A tryptophan, its broad ring carried on a helix, marks the site considered here on a NIPSNAP domain-containing protein from Sphingomonas. The site also includes a second tryptophan, charged side chains and a glycine-containing loop. The binder is a 69-residue minibinder, and all structures and binding effects described are inferred by computation, not observed in experiments.

Target sequence: MAQAQTQTSAPAPALDPRTAVYELRIYYPAPGKLSALNARFREHTLKLFAKHGMHNVAYWNEQPTGEAPEGRVVYVLAYPSRQARDASWKAFGEDPEWRAVAASSEAAGKLVTKVDSVFMTLADYSPRITLPR

Starting binder sequence: MSEEERKALAKILTERLYELAEEAQTASPEERRRIKREFRRTLRILERNGADDYVPEEAVEFVEFILKQ

Predicted complex (target, then binder):
């Protein structure tokens, strides 16, 4: 009984890239807000994701086109399972630190007008992915 | 409605959205249906007044996620 409670202080097991659940997220910046959105990711959001067990895989800025002069921000997070993802997102969304960052960065209007999300698993033919600790 | 009034409304109603998520976490199935109706009504008020441009997209995403649990 007591031994199971003390196990909660042990470091979490390393995430296995072959069995992890990945979430592709696409942020559509509001007009003129791409720079501020990237700054929020760089300065706040990645560390807040990590704080809540949301493993940062990679972030991309979509290259602009004439039809889309401000590119989207595309990123991938990894989790041990869908259940772990749901728990992490609940904790992140409730975090007063995140809510304060979101409110202050968006005092003059939202930075993001739309978010897309796609859950994925690594295909067996994929090159290896190195996941952050 | 002035720009400052839209921002103030968005602040108040964003807090309302978070309160609905809190309430939903301990709600019965019947109460969750009422909470979902209130969520949709709150979004309509924001849209009707042009205040939705000041509501964080992630806040709406979070509340929808909680309500689906």
């Amino acid at each position: 009984m007591a031994q199971a409670q003390t196990q909660t202080s042990a470091p979490a097991p390393a995430l296995d890239p072959r069995t992890a659940v990945y979430e592709l997220r696409i942020y559509y910046p509001a007009p003129g807000k791409l720079s501020a959105l990237n700054a929020r990711f760089r300065e706040h959001t990645l560390k807040l994701f990590a704080k809540h067990g949301m493993h940062n895989v990679a972030y991309w800025n979509e290259q602009p086109t004439g039809e889309a002069p401000e590119g989207r921000v595309v990123y991938v997070l990894a989790y041990p399972s869908r259940q772990a993802r749901d728990a992490s997102w609940k904790a992140f969304g409730e975090d007063p630190e995140w809510r304060a960052v979101a409110a202050s960065s968006e005092a003059a209007g939202k930075l993001v007008t739309k978010v897309d999300s796609v859950f994925m698993t690594l295909a067996d033919y994929s090159p290896r992915i190195t996941l952050p600790r | 409605m002035s720009e400052e009034e839209r921002k103030a409304l968005a602040k108040i109603l964003t807090e309302r959205l978070y309160e609905l998520a809190e309430e939903a976490q301990t709600a019965s199935p019947e109460e969750r249906r009422r909470i979902k109706r209130e969520f949709r009504r709150t979004l309509r008020i924001l849209e009707r007044n042009g205040a939705d441009d000041y509501v964080p997209e992630e806040a709406v995403e979070f509340v929808e996620f909680i309500l689906k649990q």

The binder's third helix, from E57 to I66, supplies much of the starting interface. The preceding loop follows target E106 to K110, while Y18 and Q25 reach across from the first helix. Each variant is built on and compared with the current lead, initially the starting design.

With F65Y+I66F, predicted affinity is much lower. In the lead, binder F65 rests on target D86, W89 and K90, and binder I66 on that same lysine. The added hydroxyl and larger ring may crowd this patch, but no reliable pose emerges to show it.

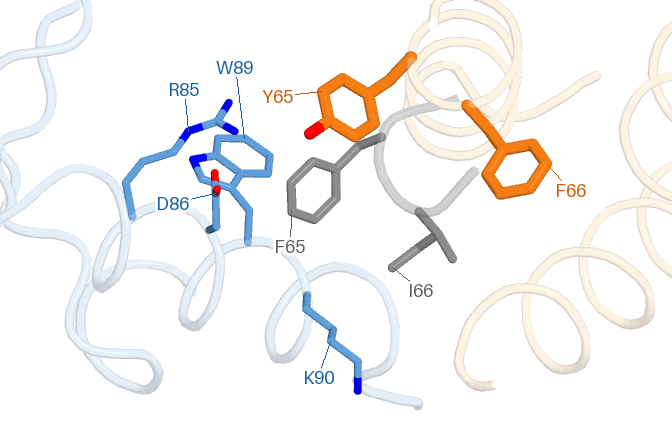
F65Y+I66F is overlaid on the lead's pose near target D86, W89 and K90, with old side chains gray, new ones orange and target residues blue. Each close-up shows one of several predicted models, with close polar atoms joined by dashes; the description keeps to bonds found in a majority of the models.

Y18R+E57D also gives far lower predicted affinity, and the complex cannot be modelled with confidence. Binder Y18 packs against target R99, so arginine would bring like charges together. Aspartate may also be too short to keep binder E57's salt bridge to target K110.

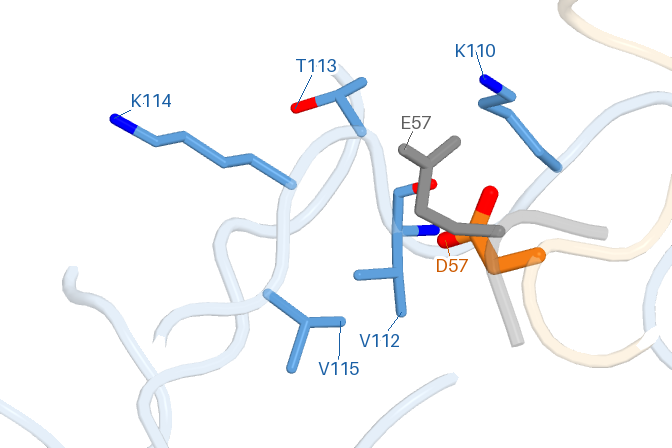
E57D is overlaid on the lead's pose beside target K110, V112 and T113.

Predicted affinity drops steeply for V55I+E61Y+F65K, with no dependable pose. Binder V55 only grazes the target, but tyrosine removes the charge that pairs binder E61 with target R25. Lysine replaces the ring at 65 with a positive charge near target R85 and K90, another plausible cost.

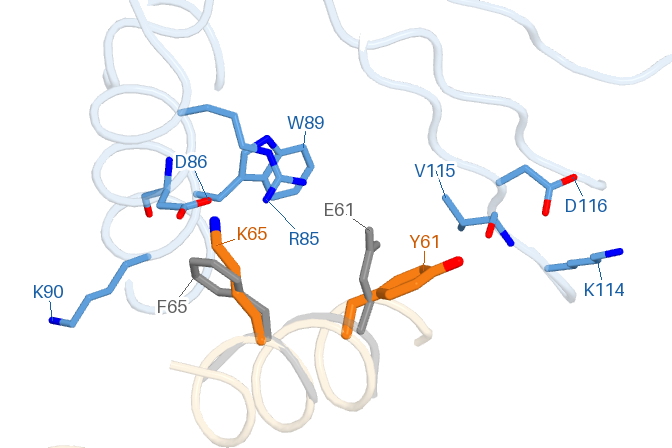
E61Y and F65K are overlaid on the lead's pose near target R85, W89, K90 and V115.

For D53S+Y54T, predicted affinity is far lower and the binder's placement uncertain. Binder D53 hydrogen-bonds to target K110 backbone to backbone, which serine could also do in principle. Threonine, however, probably cannot cover target A108 and G109 as the ring of binder Y54 does.

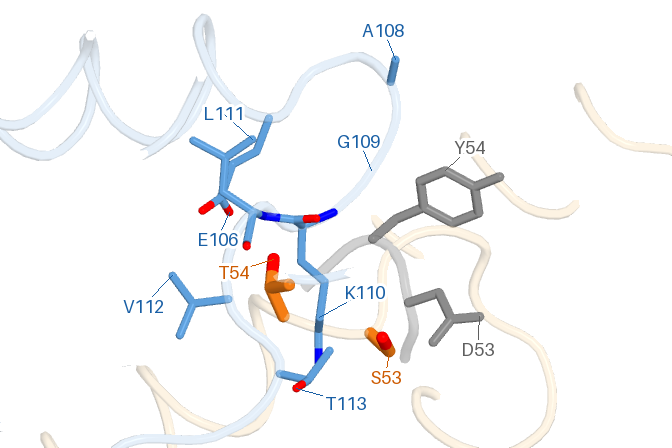
D53S+Y54T is overlaid on the lead's pose beside target A108, G109 and K110.

E58L+F65D makes predicted affinity much higher. Binder E58 has a hydrogen bond to target Y27 and a salt bridge to target R40, but lies near the like-charged target E106. Leucine gives up these polar interactions and keeps the packing on target Y27 and W98, whose rings suit a hydrocarbon. Binder D65 trades the phenylalanine's packing for a salt bridge to target R85. Either change could drive the gain, and both enter the lead.

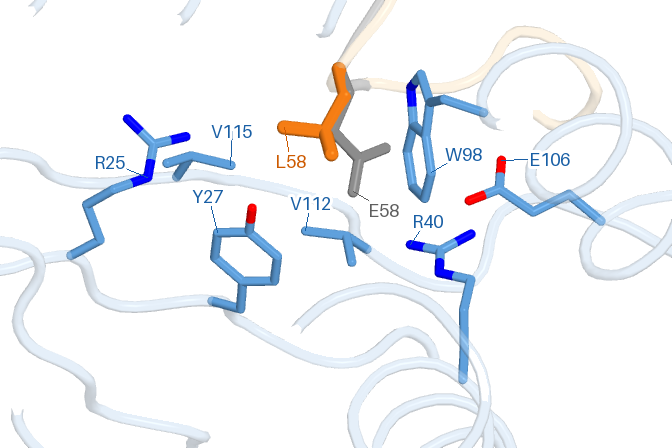
E58L is shown among target Y27, R40, W98 and E106.

Q25S+E57D+D65E has much lower predicted affinity. Serine loses binder Q25's hydrogen bonds to target K90 and E94. Binder D57 loses the bridge to target K110 and, despite a backbone hydrogen bond to target E106, sits near that residue's negative charge. Binder E65 keeps the bridge to target R85 and adds packing on target W89, so the shortened side chains seem likelier causes.

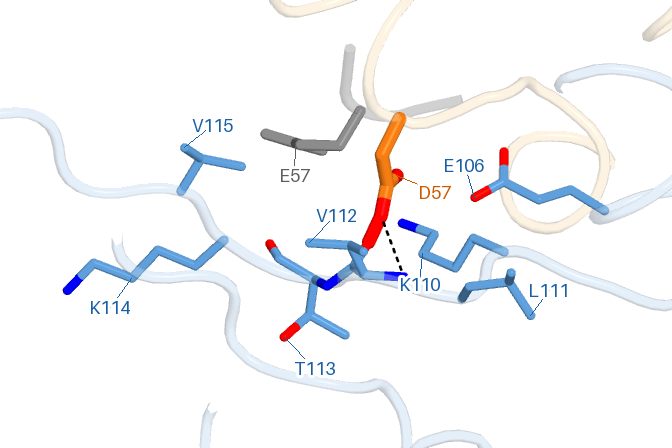
E57D is shown with target E106, K110, V112 and T113.

Predicted affinity is lower with L58F+E61D. Binder F58 leaves target Y27 to lie against W89, F92, G93 and W98, while binder D61 falls short of target R25. Some contacts form elsewhere, but binder Y54 lifts off target A108 and G109, suggesting that the larger ring or the lost bridge shifts the binder.

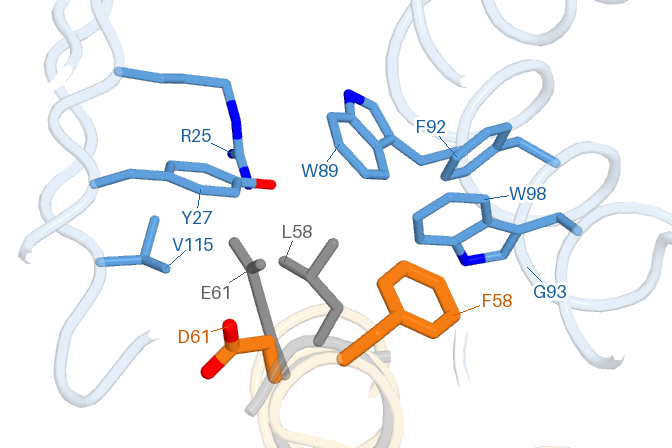
L58F+E61D is shown with target R25, Y27, W89, F92 and W98.

E57M+L58E brings a large fall in predicted affinity. Methionine at binder 57 packs on target V112 and T113 but cannot pair with K110. Glutamate at binder 58 recovers its original polar contacts, including the unfavorable approach to target E106. Their separate effects are unresolved.

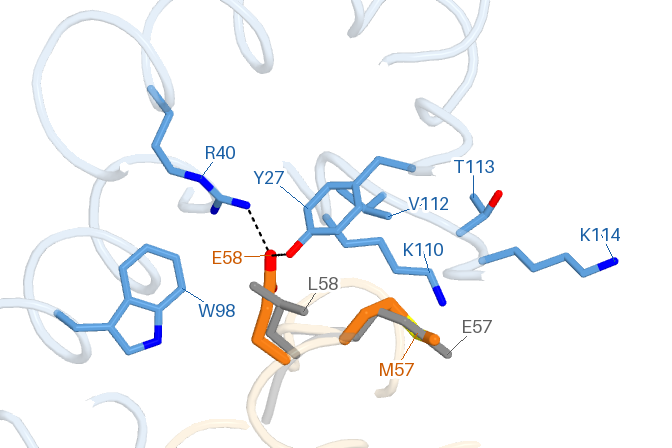
E57M+L58E is shown with target Y27, R40, W98, K110 and V112.

For D53N+D65L+K68R, predicted affinity is higher. Binder N53 preserves the backbone bond to target K110. Binder L65 surrenders the bridge to target R85 and packs on D86, W89 and K90, where a ring and the carbon portions of charged side chains offer nonpolar surface. That packing may outweigh the new proximity of binder R68 to the like-charged target R85, though no change is isolated. The current lead takes all three.

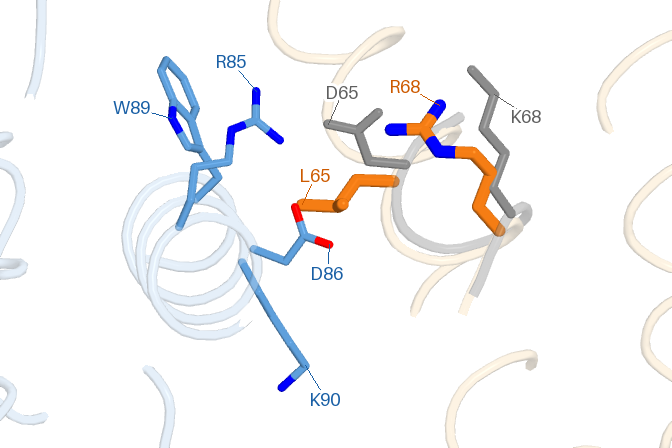
D65L and K68R are shown with target R85, D86, W89 and K90.

E61D+L65Y lowers predicted affinity. Once again, aspartate at binder 61 loses the bridge to target R25. Binder Y65 packs only on target D86, leaving W89 and K90, and relief of the repulsion at binder R68 apparently does not compensate.

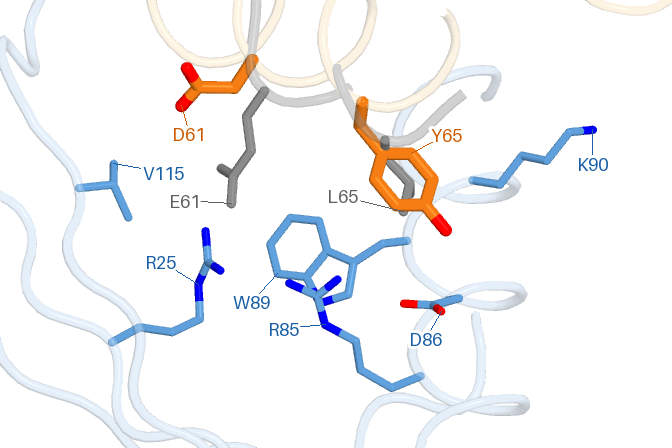
E61D+L65Y is shown with target R25, D86, W89 and K90.

Predicted affinity is far lower for L58A+L65V, which yields no trustworthy pose. Both changes shrink binder leucines that rest on target rings, Y27 and W98 for position 58 and W89 for 65. The smaller side chains probably leave gaps.

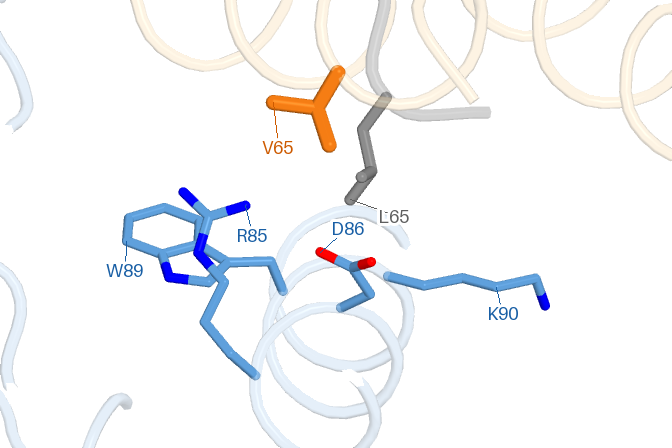
L65V is overlaid on the lead's pose near target D86, W89 and K90.

With Q25S+E57D+F62W, predicted affinity falls sharply. Binder W62 retains the phenylalanine's packing on target K90, G93 and E94 and adds hydrogen bonding to the backbone of target W89 and K90. Binder S25 and D57, however, all but lose touch with the target. That pair has already accompanied a large decline, so tryptophan itself is hard to judge.

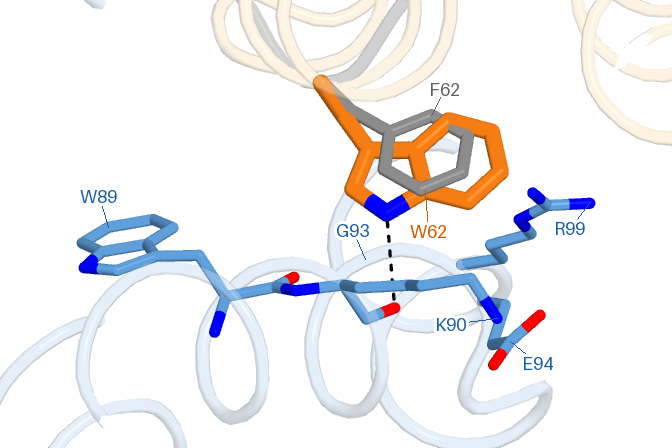
F62W is shown against target W89, K90, G93 and E94.

V60I+F62Y gives higher predicted affinity. Binder Y62 keeps its ring over target G93, where the absence of a side chain leaves room, and adds a hydrogen bond to target E94. Binder E61 also gains a bridge to target R85. Neither valine nor isoleucine at binder 60 makes steady target contact, though an indirect contribution is possible. Both changes join the current lead.

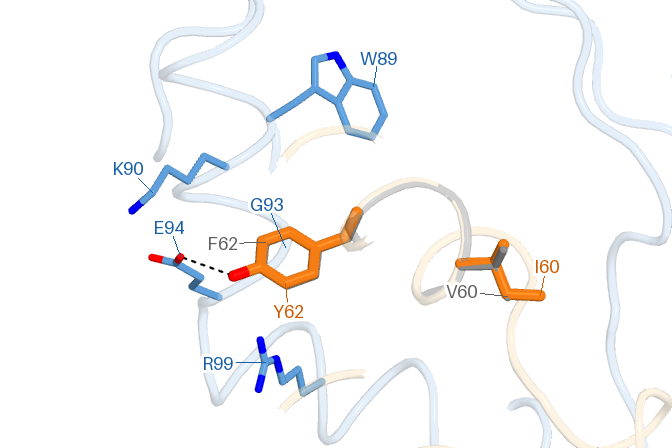
V60I+F62Y is shown with target K90, G93 and E94.

Predicted affinity is essentially unchanged by E57V+L58E, and the lead stays. Binder V57 packs on target V112 and T113 without a bridge to K110, binder E58 regains its earlier contacts, and binder E61 loses target R85. Thus neither glutamate at 57 nor leucine at 58 appears indispensable. The contacts do not explain why this pair fares so differently from E57M+L58E on an earlier lead.

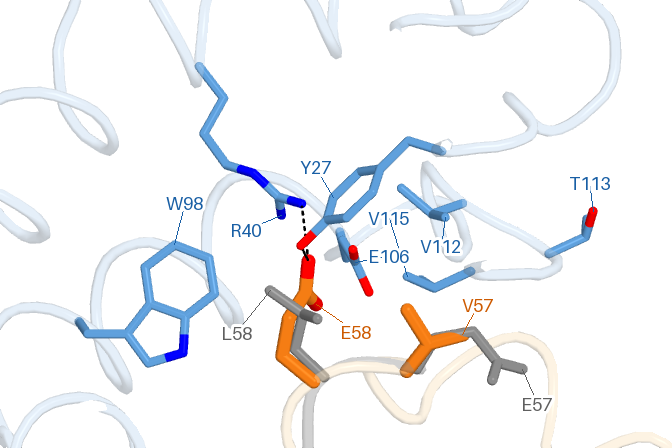
E57V+L58E is shown with target Y27, R40, W98, V112 and T113.

P56R+E57D leaves predicted affinity much lower, without a credible pose. Binder P56 packs on target E106 and may brace the loop entering the third helix. Arginine would remove that constraint, while aspartate again shortens the side chain that reaches target K110.

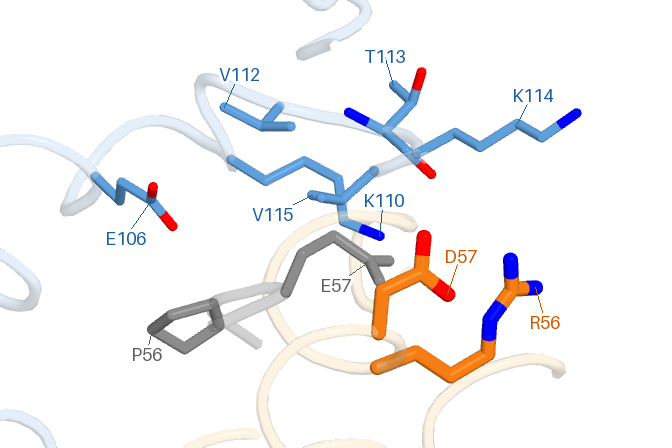
P56R+E57D is overlaid on the lead's pose near target E106, K110 and V112.

For Y54M+I66D, predicted affinity is far lower and no pose is well defined. Methionine replaces the flat binder ring on target A108 and G109 with a flexible chain. Aspartate at binder 66 might attract target K90, but would probably sacrifice isoleucine's packing along it.

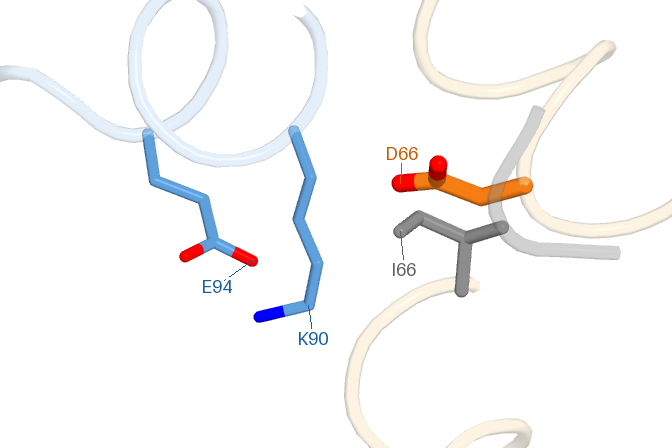
I66D is overlaid on the lead's pose beside target K90 and E94.

The best design overall carries D53N+E58L+V60I+F62Y+F65L+K68R relative to the start. Its predicted affinity is much higher, and its interface is modelled with confidence.

Final binder sequence: MSEEERKALAKILTERLYELAEEAQTASPEERRRIKREFRRTLRILERNGADNYVPELAIEYVELILRQ

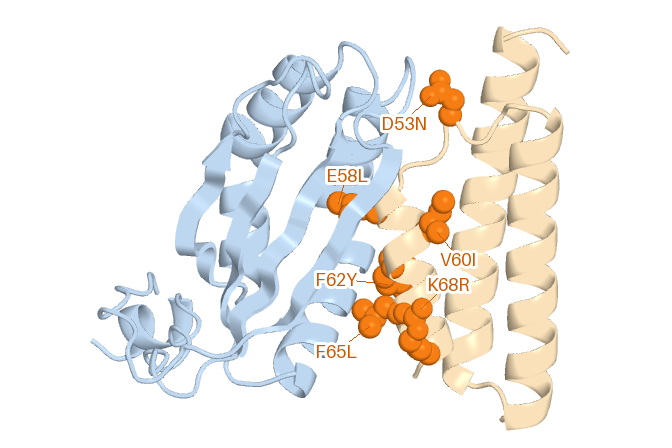
The final complex shows the target in pale blue and the binder in pale orange, with side chains that differ from the start as orange spheres.

The predictions favor a binder whose third helix combines nonpolar packing with long acidic side chains. Leucine suits position 58 against target Y27 and W98, and position 65 against target W89 and K90. Tyrosine at 62 covers target G93 and bonds to E94, while glutamate at 61 reaches target R25 and R85. Glutamate at 57 pairs with target K110, although valine there is tolerated alongside glutamate at 58.

Around this core, the predictions favor retaining binder Y18 on target R99, Q25 bonded to target K90 and E94, and I66 on target K90. In the binder loop, they favor Y54, P56 and the backbone bond from position 53 to target K110. They argue against aspartate at 57 or 61, serine at 25, shrinking both leucines and removing the ring at 54. Because every variant combines changes, these preferences describe recurring patterns more securely than the worth of any single residue.